# Changing a nanobody against a DUF2218 protein

The starting design is a nanobody that sits against a largely helical, arginine-rich face of a DUF2218 domain-containing protein from Actinomycetes.

Target sequence: MPQAHAEVRTERAQRYLKQLASHLGERCEITEETDSTRITLPQDRATGHCLLTPRAETLTLHAEADTADDLASVQDVIGRHLERFGERDGLTVAWSAEQPQQ

Starting nanobody: EVQLVESGGGLVQPGGSLRLSCAASGFNFEDSFMYWVRQAPGKGLEWVSEINADGDDTKYPQSVRGRFTISRDNAKNTLYLQMNSLRPEDTAVYYCAKPDPFDSSKPPSIEGLVRGQGTLVTVSS

Folding the sequences together gives this model.
Amino acid sequence: MPQAHAEVRTERAQRYLKQLASHLGERCEITEETDSTRITLPQDRATGHCLLTPRAETLTLHAEADTADDLASVQDVIGRHLERFGERDGLTVAWSAEQPQQ
Amino acid sequence: EVQLVESGGGLVQPGGSLRLSCAASGFNFEDSFMYWVRQAPGKGLEWVSEINADGDDTKYPQSVRGRFTISRDNAKNTLYLQMNSLRPEDTAVYYCAKPDPFDSSKPPSIEGLVRGQGTLVTVSS
């Protein structure tokens, strides 16, 4: 499956995750997992999701989708919202295609 | 259901001041960017101010910068606009607004914003 990762450096990972899940939860399915939150895009936008794991100084993102186009949609929605929410802090999201740790 | 209820509009003389309020419910106000937009008679919607969720980053167009101040009280789910040095061209219906989750332009698309019913501000001698 197409997938991408990003590590967002921030001391406010929990805050940005809450903000993102609250905002996107109006249209997306939000699933809480043990140490992570899964945001699944509605099927009319893309077949894909992003798993977000907050840590003390990073927010780890793992996007996965059925197609490259759907992956791009997941990356765009998640990335641009995080960058918007963290604009004052200069927050940037840089995606890579490296494989996640299994 | 999202509800945004503006209040505080009225008739004021040029140079005067007004404070608008917006009571918000039906969403996590403390997690949302908030906006004021306005519509002058016979004109389209105009962006007036933006504030981030925590209230520590605010933005204004040149037409109101230095005269208008956006603020929020997340404990009361309330958005404010302090308007000073009012001019006749500030006459408009003012709307409290929140963004659509899938529109993240900066500023967000005005057409995509969720707005309340508005409060009328008339600045006239």

All structures and binding changes here are computed, and none is confirmed by measurement. Numbering is sequential along each chain, not an antibody scheme, and residues are the nanobody's unless marked as the target's.

In CDR1, Glu30 and Asp31 meet target Arg15 and Lys18, while Phe33 and Tyr35 meet target Arg84. In CDR2, Asp54 pairs with target Arg12 and Arg15. CDR3 lays Pro101 and Phe102 against target Arg27 and its neighbours. This is the first working design, the baseline that each mutant is made from and compared with.

## Asn28→Asp/Phe33→Leu

Problem: Is this mutant worth pursuing for binding?

Solution: Not for binding, which is predicted to stay about the same, so the working design stands. Asp28 keeps asparagine's hydrogen bond to target Ser22, and Leu33 still rests against target Arg84 and Phe85, suggesting that the ring is dispensable.

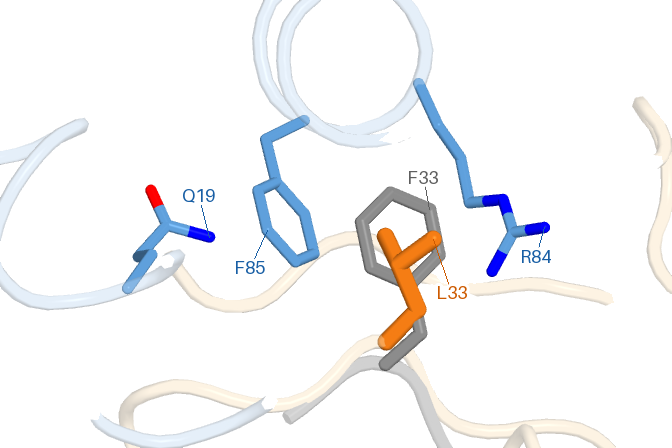
Phe33→Leu beside target Gln19, Arg84 and Phe85, with the old side chain gray, the new one orange and target residues blue. Here and below, any dashes link polar atoms that lie close in one sampled model; only those that persist from model to model count as bonds in the text.

## Asn52→Gln

Problem: Is binding worse or better with this CDR2 change?

Solution: Worse, by prediction. Asn52 has no steady contact, whereas the longer glutamine hydrogen-bonds to target Gln19 and the backbone of target Phe85. These added bonds do not explain the decline.

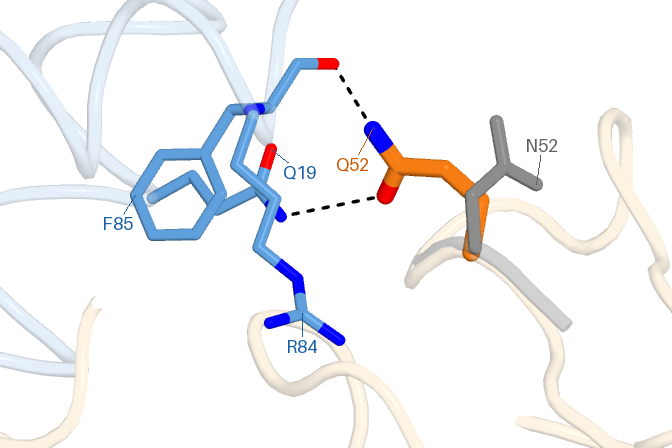
Asn52→Gln beside target Gln19, Arg84 and Phe85.

## Glu30→Trp/Asp100→His

Problem: Is this mutant a worse binder than the working design?

Solution: Yes, it is predicted to bind far worse. Trp30 keeps the backbone hydrogen bond to target Arg15 but loses the salt bridge to target Lys18. In CDR3, His100 loses the bridge to target Arg27. Removing two acids from a binder facing so much positive charge may be the cause.

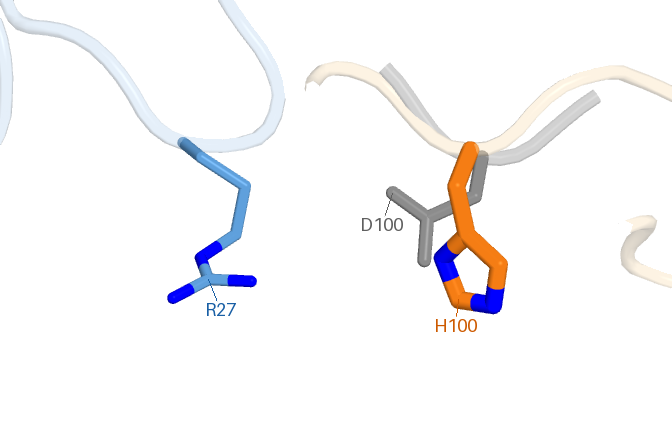
Asp100→His beside target Arg27.

## Asp56→Glu/Pro99→Thr

Problem: Is this pair worth pursuing?

Solution: No, modelled binding is worse. Asp56 lies against target Arg88 and bonds to it through the backbone, while Pro99 rests on target His23. Both replacements only graze those partners, and Asp31 loses its bridge to target Arg15. Either change could be responsible.

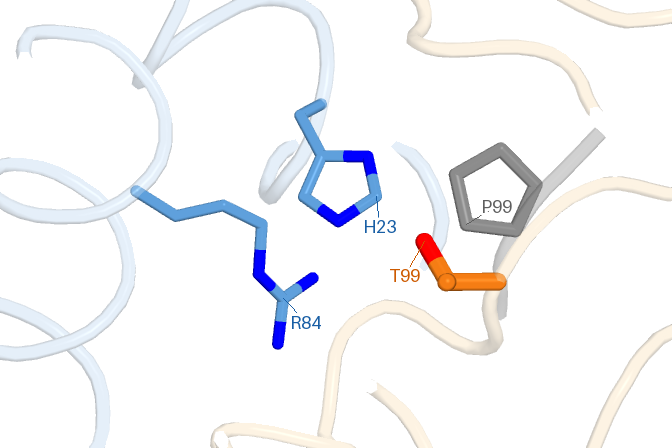
Pro99→Thr beside target His23 and Arg84.

## Glu30→Trp/Phe33→Gln

Problem: Do these changes weaken or strengthen binding?

Solution: They weaken predicted binding greatly. The mutant cannot be placed reliably, so its contacts are unknown. Giving up both the acid facing target Lys18 and the nonpolar group against target Phe85 is a plausible cause.

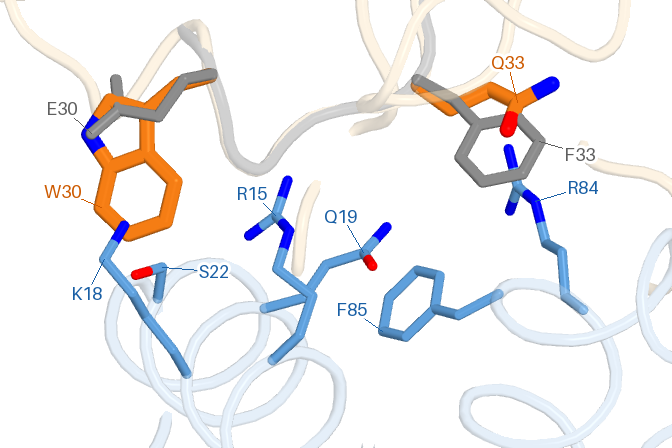
Glu30→Trp/Phe33→Gln laid onto the working design's pose, near target Arg15, Lys18, Arg84 and Phe85.

## Asp31→Tyr

Problem: Does this change leave a poorer binder?

Solution: Yes, computed binding is worse. Tyrosine lies along target Arg15, Lys18, Gln19 and Ser22, but lacks aspartate's salt bridges to the first two and its hydrogen bond to the serine. Glu30 also loses its bridge. Bulk appears a poor substitute for charge here.

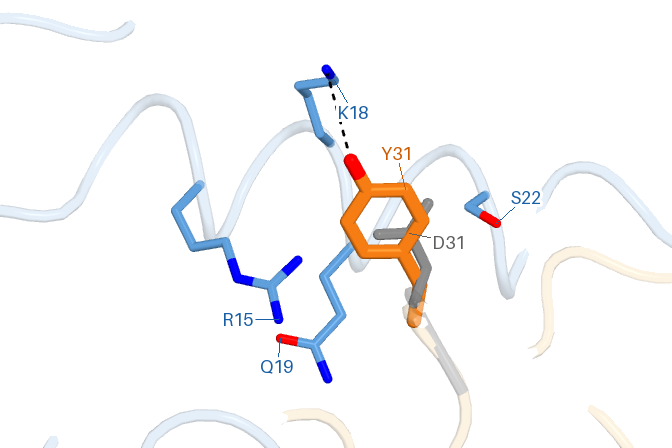
Asp31→Tyr beside target Arg15, Lys18, Gln19 and Ser22.

## Glu30→Trp/Asp31→Trp

Problem: Is the double tryptophan mutant worth pursuing?

Solution: No, it is expected to bind far worse. No dependable pose emerges. Two large rings replace the acids that paired with target Arg15 and Lys18, probably removing an electrostatic anchor.

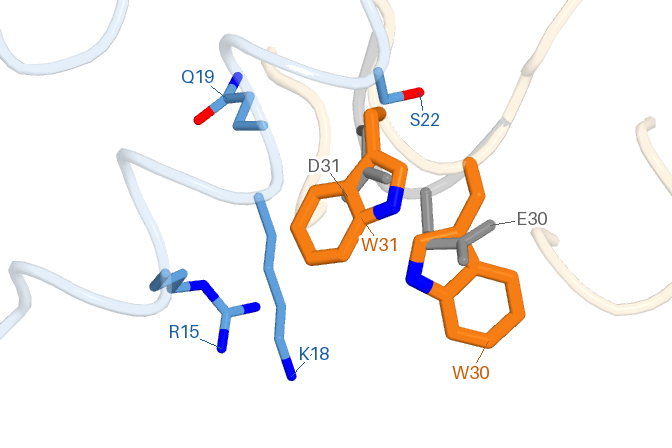
Glu30→Trp/Asp31→Trp with target Arg15, Lys18, Gln19 and Ser22.

## Ala53→Pro/Asp100→Gly

Problem: Is binding worse or better with this pair?

Solution: Better, by prediction, and this becomes the working design. Ala53 only brushes the target, whereas Pro53 nestles against target Gln19 and Phe85. Gly100 gives up the bridge to target Arg27, while Lys106 gains one to target Glu87. Proline's packing may drive the gain, though neither change is tested alone.

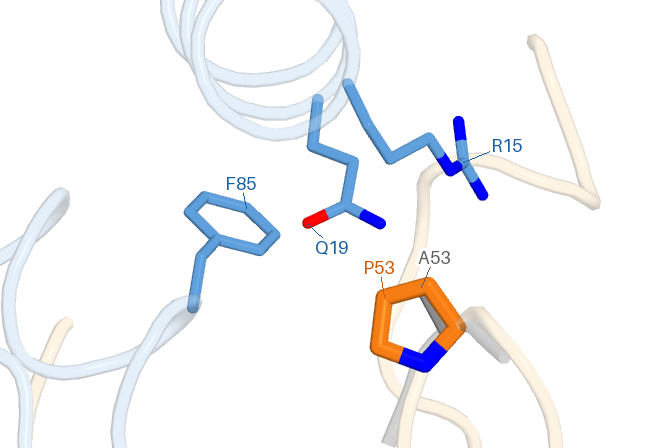
Ala53→Pro beside target Arg15, Gln19 and Phe85.

## Asp31→Thr/Tyr35→Met

Problem: Does this mutant bind worse than the new working design?

Solution: Yes, far worse in the model. Thr31 touches target Gln19 but loses the bridges to target Arg15 and Lys18. Met35 lacks the hydroxyl that could bond to target Arg84 and makes no steady contact. Both polar losses may contribute.

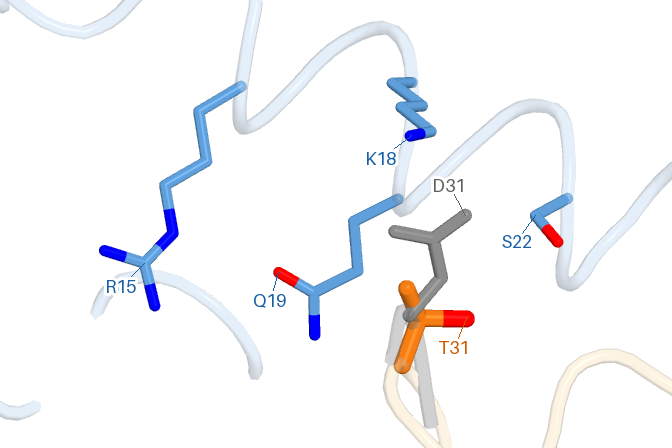
Asp31→Thr beside target Arg15, Lys18, Gln19 and Ser22.

## Ser104→Tyr

Problem: Is this CDR3 change worth pursuing?

Solution: Yes, predicted binding improves, and Tyr104 joins the working design. Like serine, it lies against target Arg80 and His81, but its hydrogen bond goes to target Asp76 instead of target Arg80. Pro99 also regains contact with target His23. The ring may cover this patch more fully, though size need not be the reason.

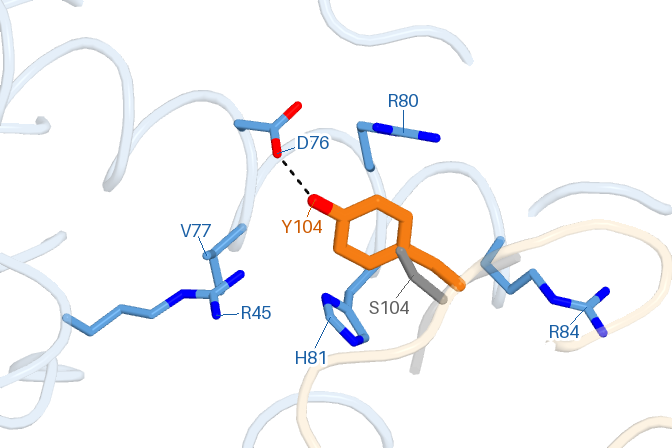
Ser104→Tyr beside target Asp76, Arg80 and His81.

## Asn52→Gln/Pro99→Leu

Problem: Does binding fall or rise with these changes?

Solution: It is predicted to fall. Leu99 keeps proline's contact with target His23 and adds target Phe85, while position 52, previously unengaged, skims target Arg15 and Lys18. However, the nanobody sits differently, so the larger side chains may not fit the earlier arrangement.

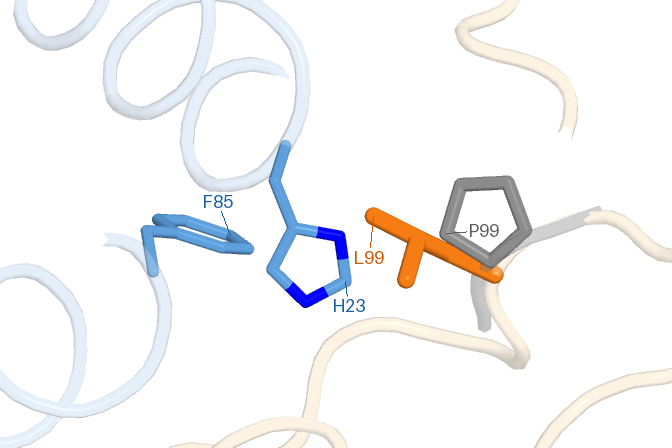
Pro99→Leu beside target His23 and Phe85, with the old binder laid onto the new pose.

## Tyr104→Thr/Ile110→Leu

Problem: Is this mutant a worse binder than the working design?

Solution: No, it is computed to bind better, and both changes are kept. Thr104 trades the hydrogen bond to target Asp76 for one to target Arg80, and extends its packing to target Arg84. The Phe102 backbone also bonds to target Arg80. Position 110 has no steady contact before or after, which points to threonine, but an indirect effect of leucine remains possible.

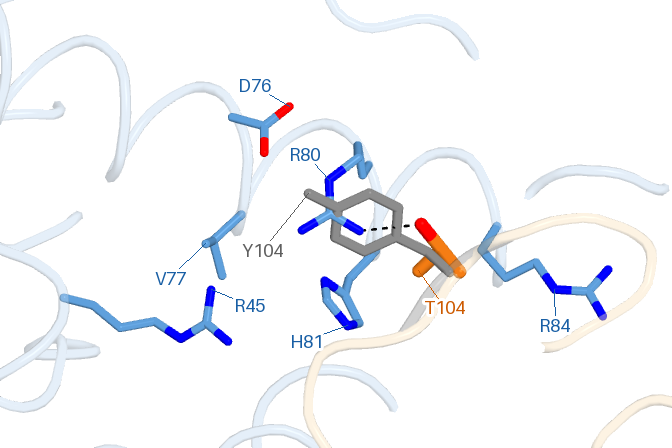
Tyr104→Thr beside target Asp76, Arg80, His81 and Arg84.

## Tyr35→Ala/Pro99→Ala

Problem: Is the double alanine mutant worth pursuing?

Solution: No, predicted binding is far worse. Ala35 loses the hydrogen bond to target Arg84, and Ala99 scarcely reaches target His23, where proline rested. Lys106 also stops packing against target Arg84. The short side chains probably leave this region underfilled.

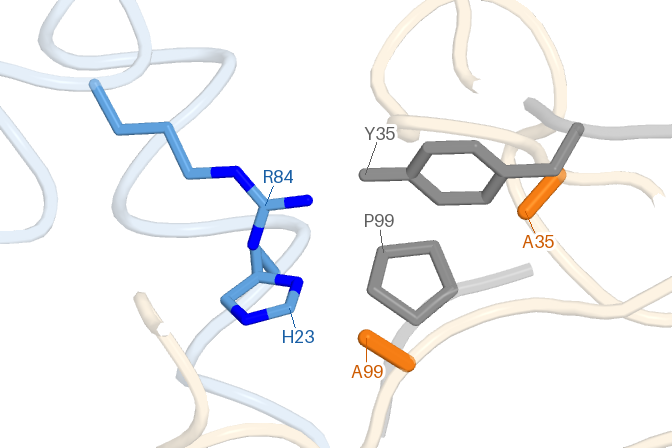
Tyr35→Ala/Pro99→Ala beside target His23 and Arg84.

## Asp31→Ser/Asp57→Ser

Problem: Is binding worse or better with two serines?

Solution: Much worse, in the model. Ser57 removes a negative charge near target Glu87, which should ease repulsion. Ser31, however, retains only the contact with target Gln19, and losing its bridges to target Arg15 and Lys18 likely outweighs any relief.

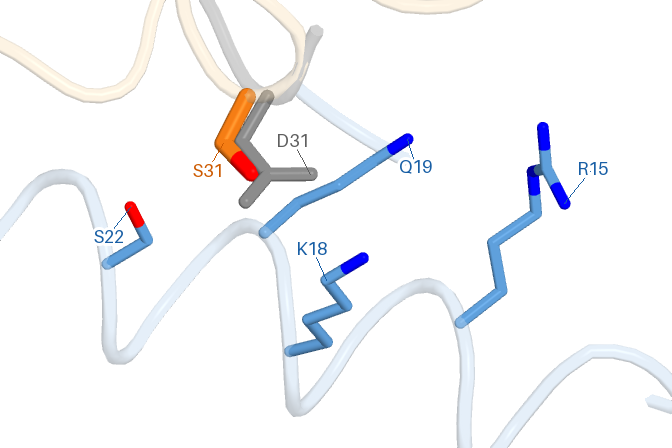
Asp31→Ser beside target Arg15, Lys18, Gln19 and Ser22.

## Asp54→Leu

Problem: Does this change make a poorer binder?

Solution: Yes, predicted binding drops sharply. Leucine leans on target Arg15 but cannot replace aspartate's bridges to target Arg12 and Arg15. Glu30 and Asp31 also lose their bonds to target Arg15, suggesting that the three acids act as a network.

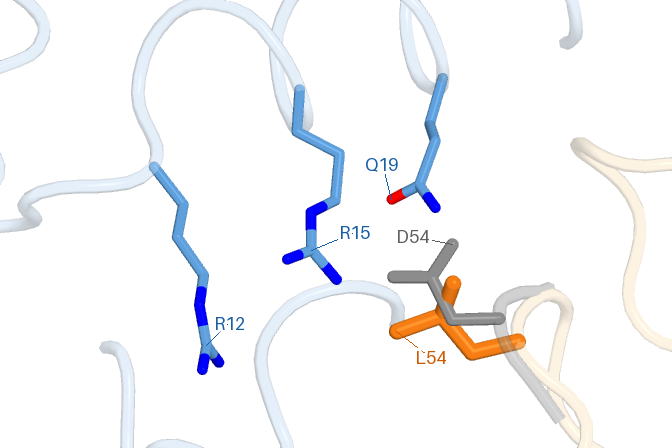
Asp54→Leu beside target Arg12, Arg15 and Gln19.

## Glu30→Arg/Thr104→Ile

Problem: Is this mutant worth pursuing?

Solution: No, it is expected to bind far worse. Its pose is too uncertain to assign contacts. Arg30 would put positive charge where glutamate paired with target Lys18, and Ile104 lacks a hydroxyl for target Arg80. Either could hurt.

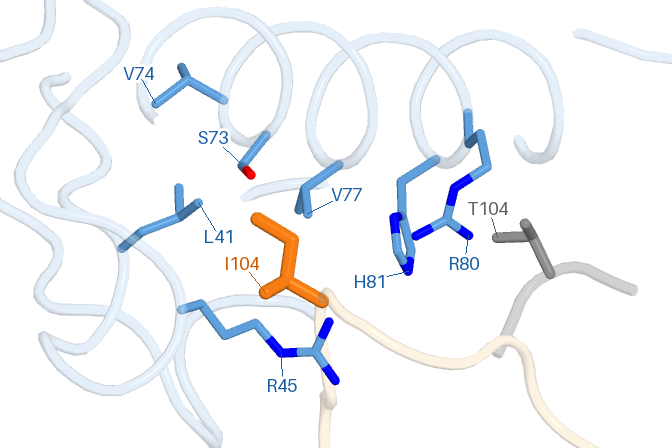
Thr104→Ile laid onto the working design's pose, near target Val77, Arg80 and His81.

## What this target wants

The best design carries Ala53→Pro/Asp100→Gly/Ser104→Thr/Ile110→Leu. It is predicted to bind far better than the start, with a confidently modelled interface.

Final sequence: EVQLVESGGGLVQPGGSLRLSCAASGFNFEDSFMYWVRQAPGKGLEWVSEINPDGDDTKYPQSVRGRFTISRDNAKNTLYLQMNSLRPEDTAVYYCAKPGPFDTSKPPSLEGLVRGQGTLVTVSS

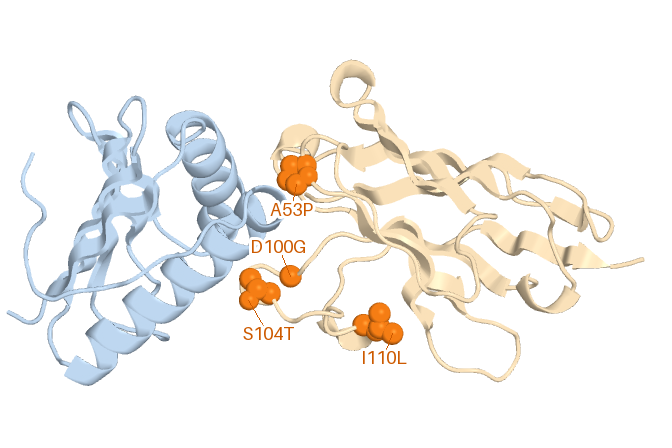
The final complex, with the target pale blue, the binder pale orange and side chains that differ from the start as orange spheres.

The predictions favor acids at 30, 31 and 54, facing target Arg12, Arg15 and Lys18, with single changes supporting Asp31 and Asp54. They favor nonpolar packing against target Phe85 from Pro53 and from phenylalanine or leucine at 33, together with Tyr35 bonding to target Arg84.

In CDR3, the favored design has Pro99 and Gly100 beside target His23, broad contacts from the unvaried Pro101 and Phe102, and a hydroxyl-bearing side chain at 104, best as threonine alongside Leu110. Much of this evidence comes from paired changes.

The predictions argue against trading the three acids for neutral, bulky or positive side chains, lengthening Asn52 to glutamine, or replacing Tyr35 and Pro99.